Redesigning an antibody Fv against a MerR family transcriptional regulator

The target is a MerR family transcriptional regulator from Pseudomonadota: MTTHIAEGVWLNTSDICSFDHLVEVSGLTRDDLSDLIEAGIIEPSNQDPGNYFFYTHCIVIARTARRLRDDFELDSHGLALTLKLLDRIDRLETELADAQARLGMSRHAGR

The starting Fv, with its heavy and light chains each numbered sequentially, is: VH: EVKLVESGGGLVKPGGSLKLSCTASGISLSDLLMSWVRQIPEKRLEWVASITKYGTQYYPDSVKGRFTISRDNVRNILYLQMSSLRSEDTALYYCARIRGPHYWGQGTLVTVSS VL: DIVMTQAAFSNPVTLGTSASISCRSTKSLRSIFAGNKLYWYLQKPGQSPQLLIYQGSVKDSGVPDRFSSSGSGTDFTLRISRVEAEDVGVYYCAQAVDDSYTFGGGTKLEIK

Here is the predicted structure of the unmutated complex.
């Protein structure tokens, strides 16, 4: 299992929504969402800077971010940093688990 | 239309310094992560610096301590201050946006040679 | 330290046939938020790099449907169906995990 906040990230991403719609349904501010884009947490589905669209899985990410913002009273910068750190922690834990598995397979048991 | 135009490249001796500029039009740099990427004549692309909206700077080990990225938000210019230059720093230097929508300049050539 | 590995050349292809270009990373590029932190670029002769694919599989706007990317984690493949003359150039993969970027060495696509 990956992380506790990644629930639903792997939803079908074929549908898109506009930036305005993402603001409306997530409850994040435009500054919040802009900082998530600049932090690489969410990425637009297109490369037009005046008219971003997003895959709908971004809605789940944005609502999770909203809960963290509200629970810890984070500003936009702190919110983006927190999510970056969570993503990095998940990646490091995966790397650690992979390294431990390689050490535990020295006798090829159970391969 | 977004345009990124680099300048300030040229010939410099090893150990020397050079400051590159990137003038942006059609986009404001003030709220964006911006980067410098260089291309060594052998086709290799190498990222060399990024600066965030909040001024946090990132560098690979190959240039850390020698290169400094900065930005003038009023004039909409991105800078790369390079010092202690080495022959392996010879490359075409691109000003680039590689977070969100991607934009690349045409590059400015830096040659480090005695 | 994430190393991105590509073969320097693809086999030359006949126009209208398919080509595949492989990219491998030394560490997983997965993100709990954004799929895979992998980008594909095309650099045509004399031009700046041009984005084709981001998040490991999402085509940039304006990229022809004949381009696609598959794979996850550490192994990725860019596929070009019905190769055209304008597809000639060097293809780079790049990783963007954390706040660093690493490019592969590039794979040159050649037409027979």
């Amino acid at each position: 299992m990956t992380t506790h906040i990644a629930e639903g990230v792997w939803l079908n991403t074929s549908d898109i929504c506009s930036f305005d719609h993402l603001v409306e349904v997530s409850g994040l501010t435009r500054d919040d969402l802009s900082d998530l884009i600049e932090a690489g947490i969410i990425e637009p589905s297109n490369q037009d800077p005046g008219n971003y669209f997003f895959y709908t899985h971004c809605i789940v990410i944005a609502r999770t971010a909203r809960r963290l913002r509200d629970d810890f009273e984070l500003d936009s910068h702190g919110l983006a940093l927190t999510l970056k750190l969570l993503d990095r922690i998940d990646r490091l834990e995966t790397e650690l688990a992979d390294a431990q598995a390689r050490l535990g397979m020295s006798r090829h048991a159970g391969r | 239309e977004v345009k990124l135009v680099e300048s300030g490249g040229g010939l410099v001796k090893p150990g020397g310094s050079l400051k590159l500029s990137c003038t942006a039009s059609g986009i404001s740099l003030s709220d964006l992560l911006m980067s410098w990427v260089r291309q060594i004549p052998e086709k290799r692309l190498e990222w060399v610096a990024s600066i965030t909206k909040y001024g946090t700077q990132y560098y690979p080990d190959s240039v850390k301590g020698r290169f400094t990225i900065s930005r003038d938000n009023v004039r909409n210019i991105l800078y790369l201050q390079m010092s202690s230059l080495r022959s392996e720093d010879t490359a075409l230097y691109y000003c680039a946006r590689i977070r969100g929508p991607h934009y690349w300049g045409q590059g400015t050539l830096v040659t480090v040679s005695s | 330290d994430i190393v991105m590995t590509q073969a320097a050349f693809s086999n030359p292809v006949t126009l209208g046939t398919s080509a595949s270009i492989s990219c491998r990373s030394t560490k997983s590029l997965r993100s709990i938020f954004a799929g895979n932190k992998l980008y594909w670029y095309l650099q045509k002769p004399g031009q700046s790099p041009q984005l084709l694919i981001y998040q490991g599989s999402v085509k940039d706007s304006g990229v022809p449907d004949r381009f696609s990317s598959s794979g996850s984690g550490t192994d990725f493949t860019l596929r070009i169906s019905r190769v055209e003359a304008e597809d000639v150039g060097v293809y780079y993969c790049a990783q963007a995990v954390d706040d660093s970027y690493t490019f592969g060495g590039g794979t040159k696509l050649e037409i027979k």

Every structure and binding outcome here is predicted from models of the complex, not measured.

Problem: What consequence do heavy Y103L and light F33G have for binding to the target?

Solution: Essentially none is predicted, and the starting design remains the parent, the design on which mutants are built. In CDR-H3, the leucine loses the tyrosine's contact with target P49. In CDR-L1, glycine gives up packing against target I5, I41, I61, L83 and D87, but forms a backbone hydrogen bond with target E43, while light I32 picks up target I61. These new contacts may offset the missing rings.

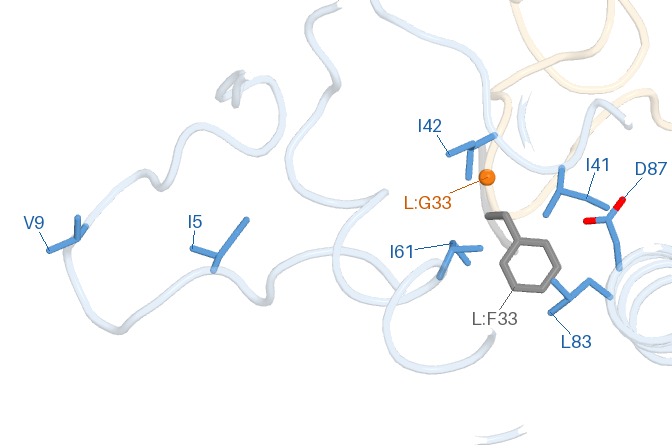
Light F33G is shown with target I5, I41, I61, L83 and D87, with the old side chain gray, the new residue orange and the target's residues blue. Here and below, any dashes link polar atoms that lie close in one sampled model; the text counts only contacts that most of the models share.

Problem: Explain how heavy P101Q and light G35Y affect binding.

Solution: They boost predicted binding, and this mutant becomes the parent. In CDR-H3, glutamine keeps proline's contacts with target Q47 and Y52, adds target P44 and N46, and hydrogen-bonds to the target backbone at N46 and D48. In CDR-L1, glycine only grazes target W10, whereas tyrosine rests against target I61 and hydrogen-bonds to the target backbone at G40 and I41. Fuller contact with the surface plausibly helps, but neither change can be credited alone.

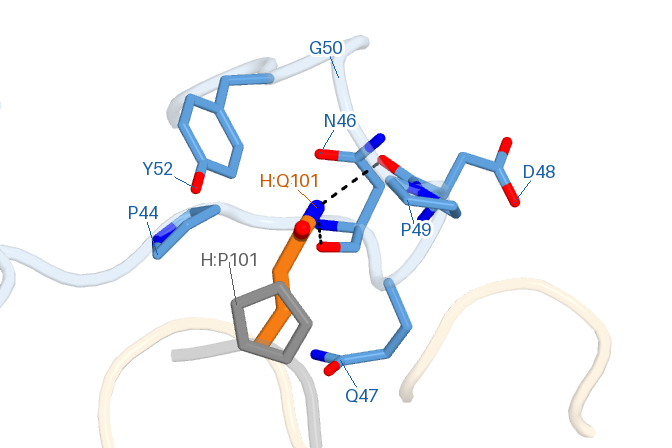
Heavy P101Q is shown with target P44, N46, Q47, D48 and Y52.

Problem: True or false: with heavy L33F, the binder no longer binds as well as the parent.

Solution: False; it is predicted to bind better, and the change is carried forward. This CDR-H1 residue hydrogen-bonds to target E38 through its backbone both before and after. Elsewhere, heavy Y54 regains packing against target D35, and light F33 loses touch with target T64. These small shifts do not explain the gain.

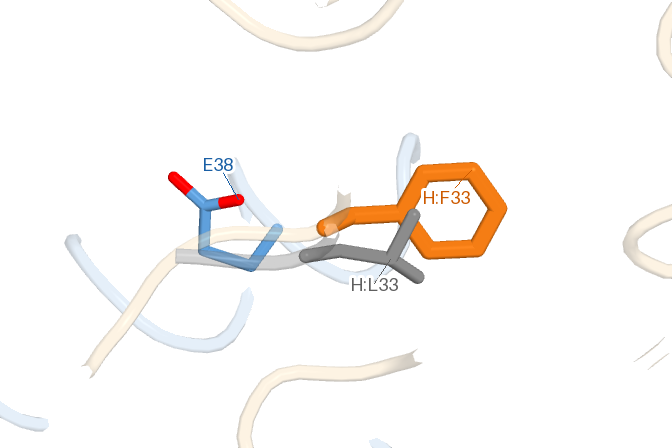
Heavy L33F is shown with target E38.

Problem: Predict the consequence of heavy L32V with light S31T, V58L and D60L for target engagement.

Solution: Stronger engagement is predicted, and all four changes pass into the parent. In CDR-H1, valine settles against target E38, which leucine only brushes. In CDR-L1, light T31 stays as marginal as the serine it replaces. In CDR-L2, light L58 keeps the contact with target Y55, while light L60 gives up aspartate's hydrogen bond to target Q47 and lies against target S45 and Q47. A closer fit may help, as may removing a negative charge near an acidic target loop, but no single change is isolated.

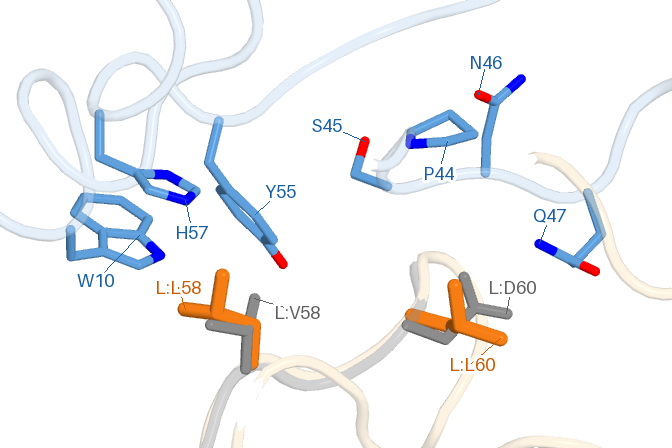
Light D60L and V58L are shown with target S45, Q47, Y55 and nearby residues.

Problem: If you try light F33W and D98Q, what outcome for binding do you anticipate?

Solution: Essentially no difference is predicted, so the parent stays. The larger CDR-L1 ring keeps target I41, I61 and L83 and also reaches target T64. In CDR-L3, glutamine touches target R91 but loses aspartate's salt bridges to target R88 and R91. Either both changes matter little, or their effects cancel.

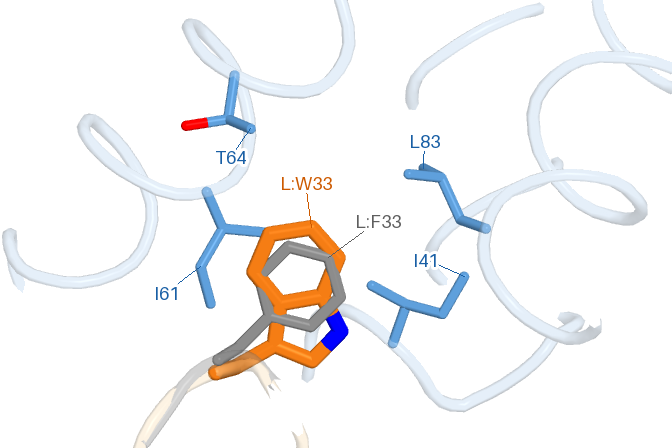
Light F33W is shown with target I41, I61, T64 and L83.

Problem: What consequence does light Y39I have for binding?

Solution: Predicted binding is about the same, and the change is not kept. The CDR-L1 tyrosine leans on target E43 and hydrogen-bonds to it, while the shorter, nonpolar isoleucine makes no lasting target contact. Heavy H102 gains a hydrogen bond to that same glutamate, which may compensate.

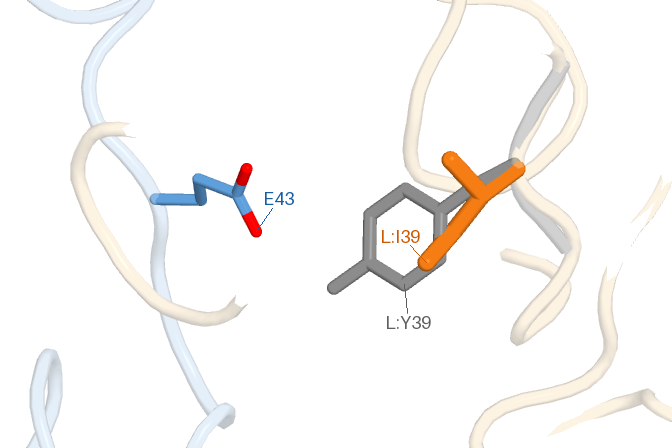
Light Y39I is shown with target E43.

Problem: Explain briefly how light K27R affects binding.

Solution: It leaves predicted binding as is, and the parent keeps its lysine. Both residues form a salt bridge from CDR-L1 to target E95, although arginine lacks lysine's packing there. Either positive side chain appears to serve.

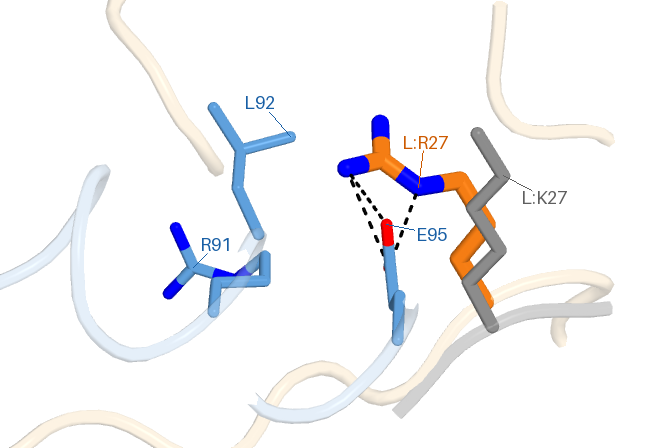
Light K27R is shown with target R91, L92 and E95.

Problem: True or false: with heavy T56I and light K59R, the binder no longer binds as well as the parent.

Solution: False; it is predicted to bind about as well, and neither change is adopted. Heavy position 56, in CDR-H2, has no persistent target contact with either side chain. Light position 59, in CDR-L2, hydrogen-bonds to target Y55 through its backbone, which arginine supplies just as lysine does.

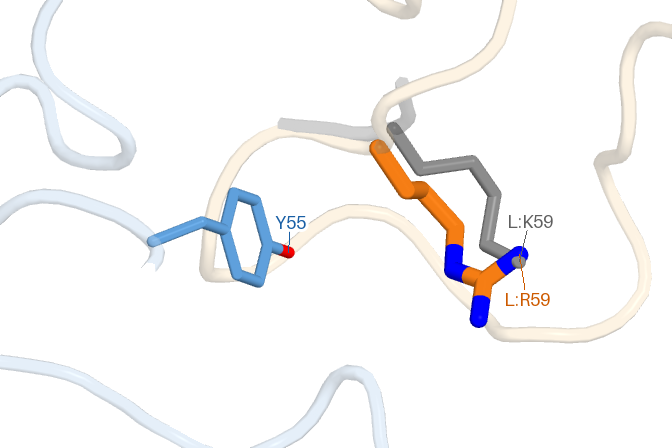
Light K59R is shown with target Y55.

Problem: Predict the consequence of heavy V32H and light Y35F for target engagement.

Solution: Modelled engagement is much the same, so the parent stands. Histidine keeps valine's packing against target E38 and adds a hydrogen bond to it. Phenylalanine still meets target I61 but, lacking a hydroxyl, cannot bond to the target backbone at G40 and I41. The ring may matter more than its hydroxyl, although the histidine could be masking a loss.

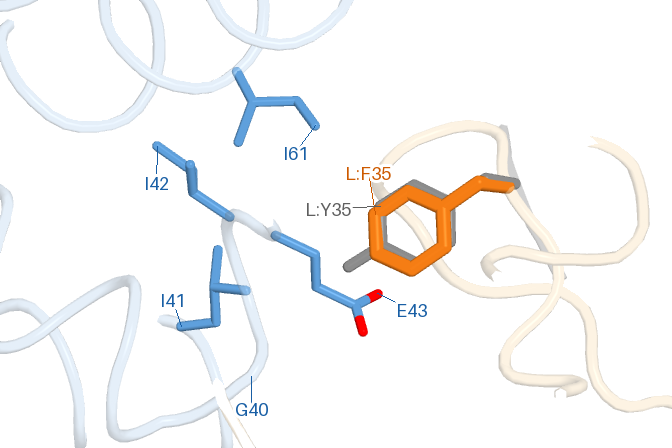
Light Y35F is shown with target G40, I41 and I61.

Problem: If you try heavy V32I, what do you anticipate for binding?

Solution: Essentially no effect is predicted, and valine stays. Both side chains are beta-branched and sit against target E38. Heavy K53 gains packing with target D35, but the extra carbon brings no evident benefit.

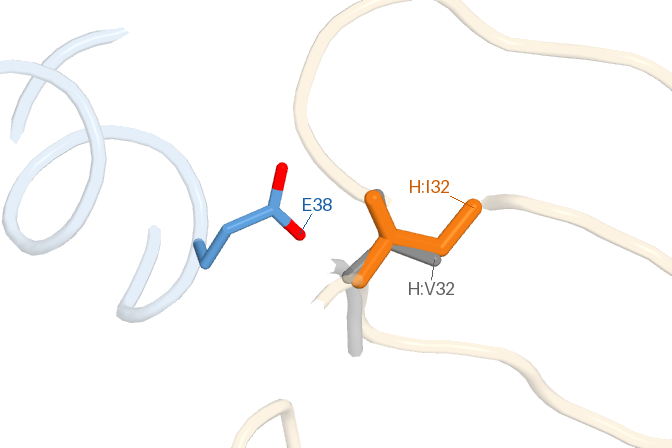
Heavy V32I is shown with target E38.

Problem: What consequence does heavy Q101V have for binding?

Solution: Practically none is predicted, and the parent retains glutamine. Valine loses the hydrogen bonds to the target backbone at N46 and D48, but still covers target Q47 and Y52 and gains target P49, which heavy V2 releases. Packing against this loop seems able to stand in for hydrogen bonding to it.

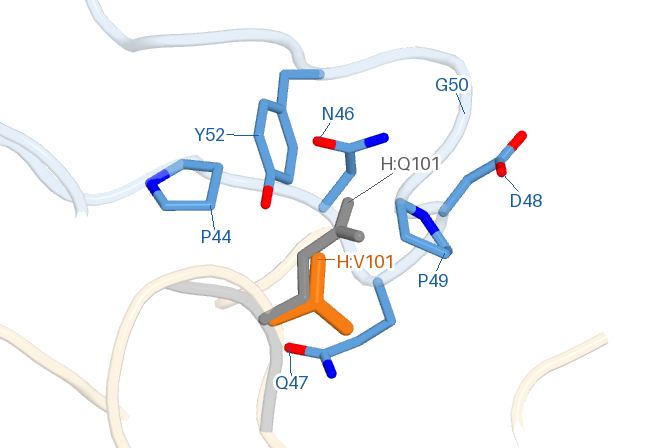
Heavy Q101V is shown with target N46, Q47, D48, P49 and Y52.

Problem: Explain how light K27R and I32V together affect binding.

Solution: They leave computed binding about where it is, and both are set aside. Arginine again keeps the salt bridge to target E95, though here it approaches the like charge of target R91. Also in CDR-L1, the shorter valine loses target L86 but retains packing with target D87 and D90 and the backbone hydrogen bond to the former. Reaching target L86 thus appears dispensable.

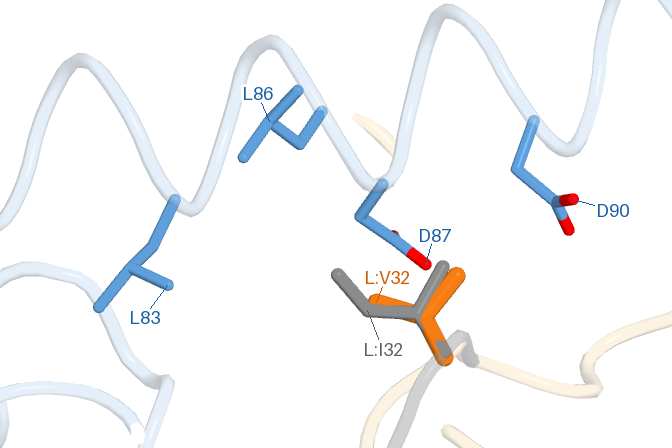
Light I32V is shown with target L83, L86, D87 and D90.

Problem: True or false: with heavy G100N and light Y35W, D98Y and D99H, the binder no longer binds as well as the parent.

Solution: True; it is predicted to bind far less well, and the parent is kept. In CDR-H3, glycine only skims the target, whereas asparagine presses against target I37 and P44 and hydrogen-bonds to the backbone of the former. Light W35 meets target H57 in place of tyrosine's contacts with target G40, I41 and I61, and light F33 also loses target I41. In CDR-L3, light Y98 lies against target R88 and R91 without aspartate's salt bridges, and light H99 loses the bridge to target K84.

Removing both negative charges opposite this basic stretch of helix is a plausible cause, as is added bulk near the target loop around G40. With four simultaneous changes, the blame cannot be assigned.

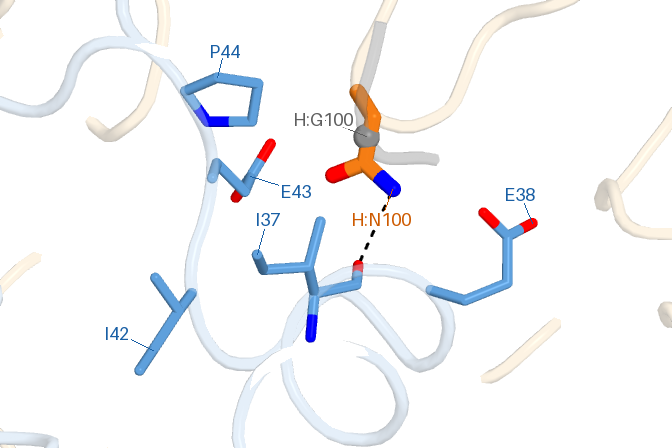
Heavy G100N is shown with target I37, E38 and P44.

Problem: Predict the consequence of heavy Y54F for target engagement.

Solution: Engagement is expected to stay about the same, and tyrosine remains in the parent. The CDR-H2 ring still rests on target D35 and H77, but its hydrogen bond to the aspartate disappears. That bond appears to add little, perhaps because water can satisfy the carboxylate instead.

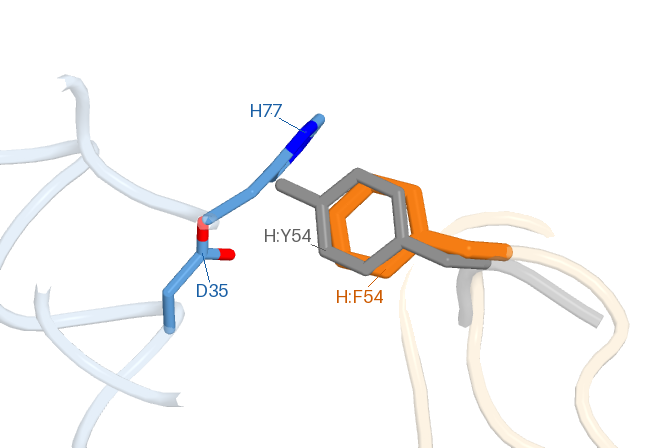
Heavy Y54F is shown with target D35 and H77.

Problem: If you try light I32M, what outcome do you anticipate?

Solution: Predicted binding is essentially unchanged, and isoleucine stays. Methionine reproduces the packing with target L86, D87 and D90 and the backbone hydrogen bond to target D87. Together with the valine mutant, this suggests that the site accepts nonpolar side chains of several shapes.

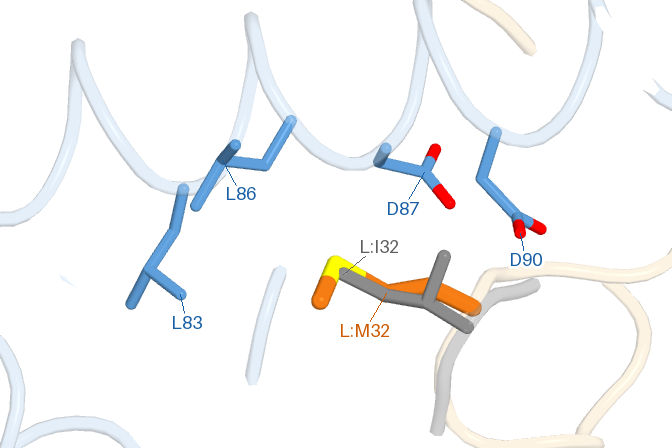
Light I32M is shown with target L83, L86, D87 and D90.

The best design overall is the fourth mutant, which is predicted to bind far better than the start and has a confidently modelled interface. It carries heavy L32V, L33F and P101Q with light S31T, G35Y, V58L and D60L.

Its sequence is: VH: EVKLVESGGGLVKPGGSLKLSCTASGISLSDVFMSWVRQIPEKRLEWVASITKYGTQYYPDSVKGRFTISRDNVRNILYLQMSSLRSEDTALYYCARIRGQHYWGQGTLVTVSS VL: DIVMTQAAFSNPVTLGTSASISCRSTKSLRTIFAYNKLYWYLQKPGQSPQLLIYQGSLKLSGVPDRFSSSGSGTDFTLRISRVEAEDVGVYYCAQAVDDSYTFGGGTKLEIK

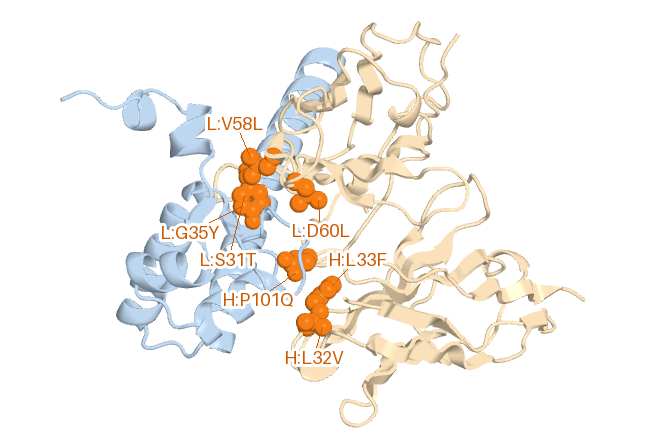
The whole final complex is shown with the target pale blue, the binder pale orange and the side chains that differ from the start as orange spheres.

The predictions favor a binder that combines close packing with complementary charge. At the target helix bearing D35 and E38, the favored design offers salt bridges from heavy K53 and R97, an aromatic ring at heavy 54, and valine or isoleucine at heavy 32. Phenylalanine at heavy 33 is the only change shown to improve predicted binding on its own, though the reason is unclear.

Along the target stretch from G40 to I61, the predictions favor side chains that cover the surface: glutamine or valine at heavy 101, tyrosine or perhaps phenylalanine at light 35, and leucines at light 58 and 60, with the caveat that these positions improve as parts of groups. Light F33 covers the hydrophobic patch of target I41, I61 and L83, though mutants carrying glycine or tryptophan there hold level with their parents. Individual side-chain hydrogen bonds often appear replaceable.

At the target helix running from K84 to E95, the favored pattern is a nonpolar residue at light 32, a positive one at light 27, and aspartates at light 98 and 99 facing target K84, R88 and R91. A mutant lacking only the first of these aspartates is tolerated. What the predictions warn against is removing both while also enlarging heavy G100 and placing tryptophan at light 35.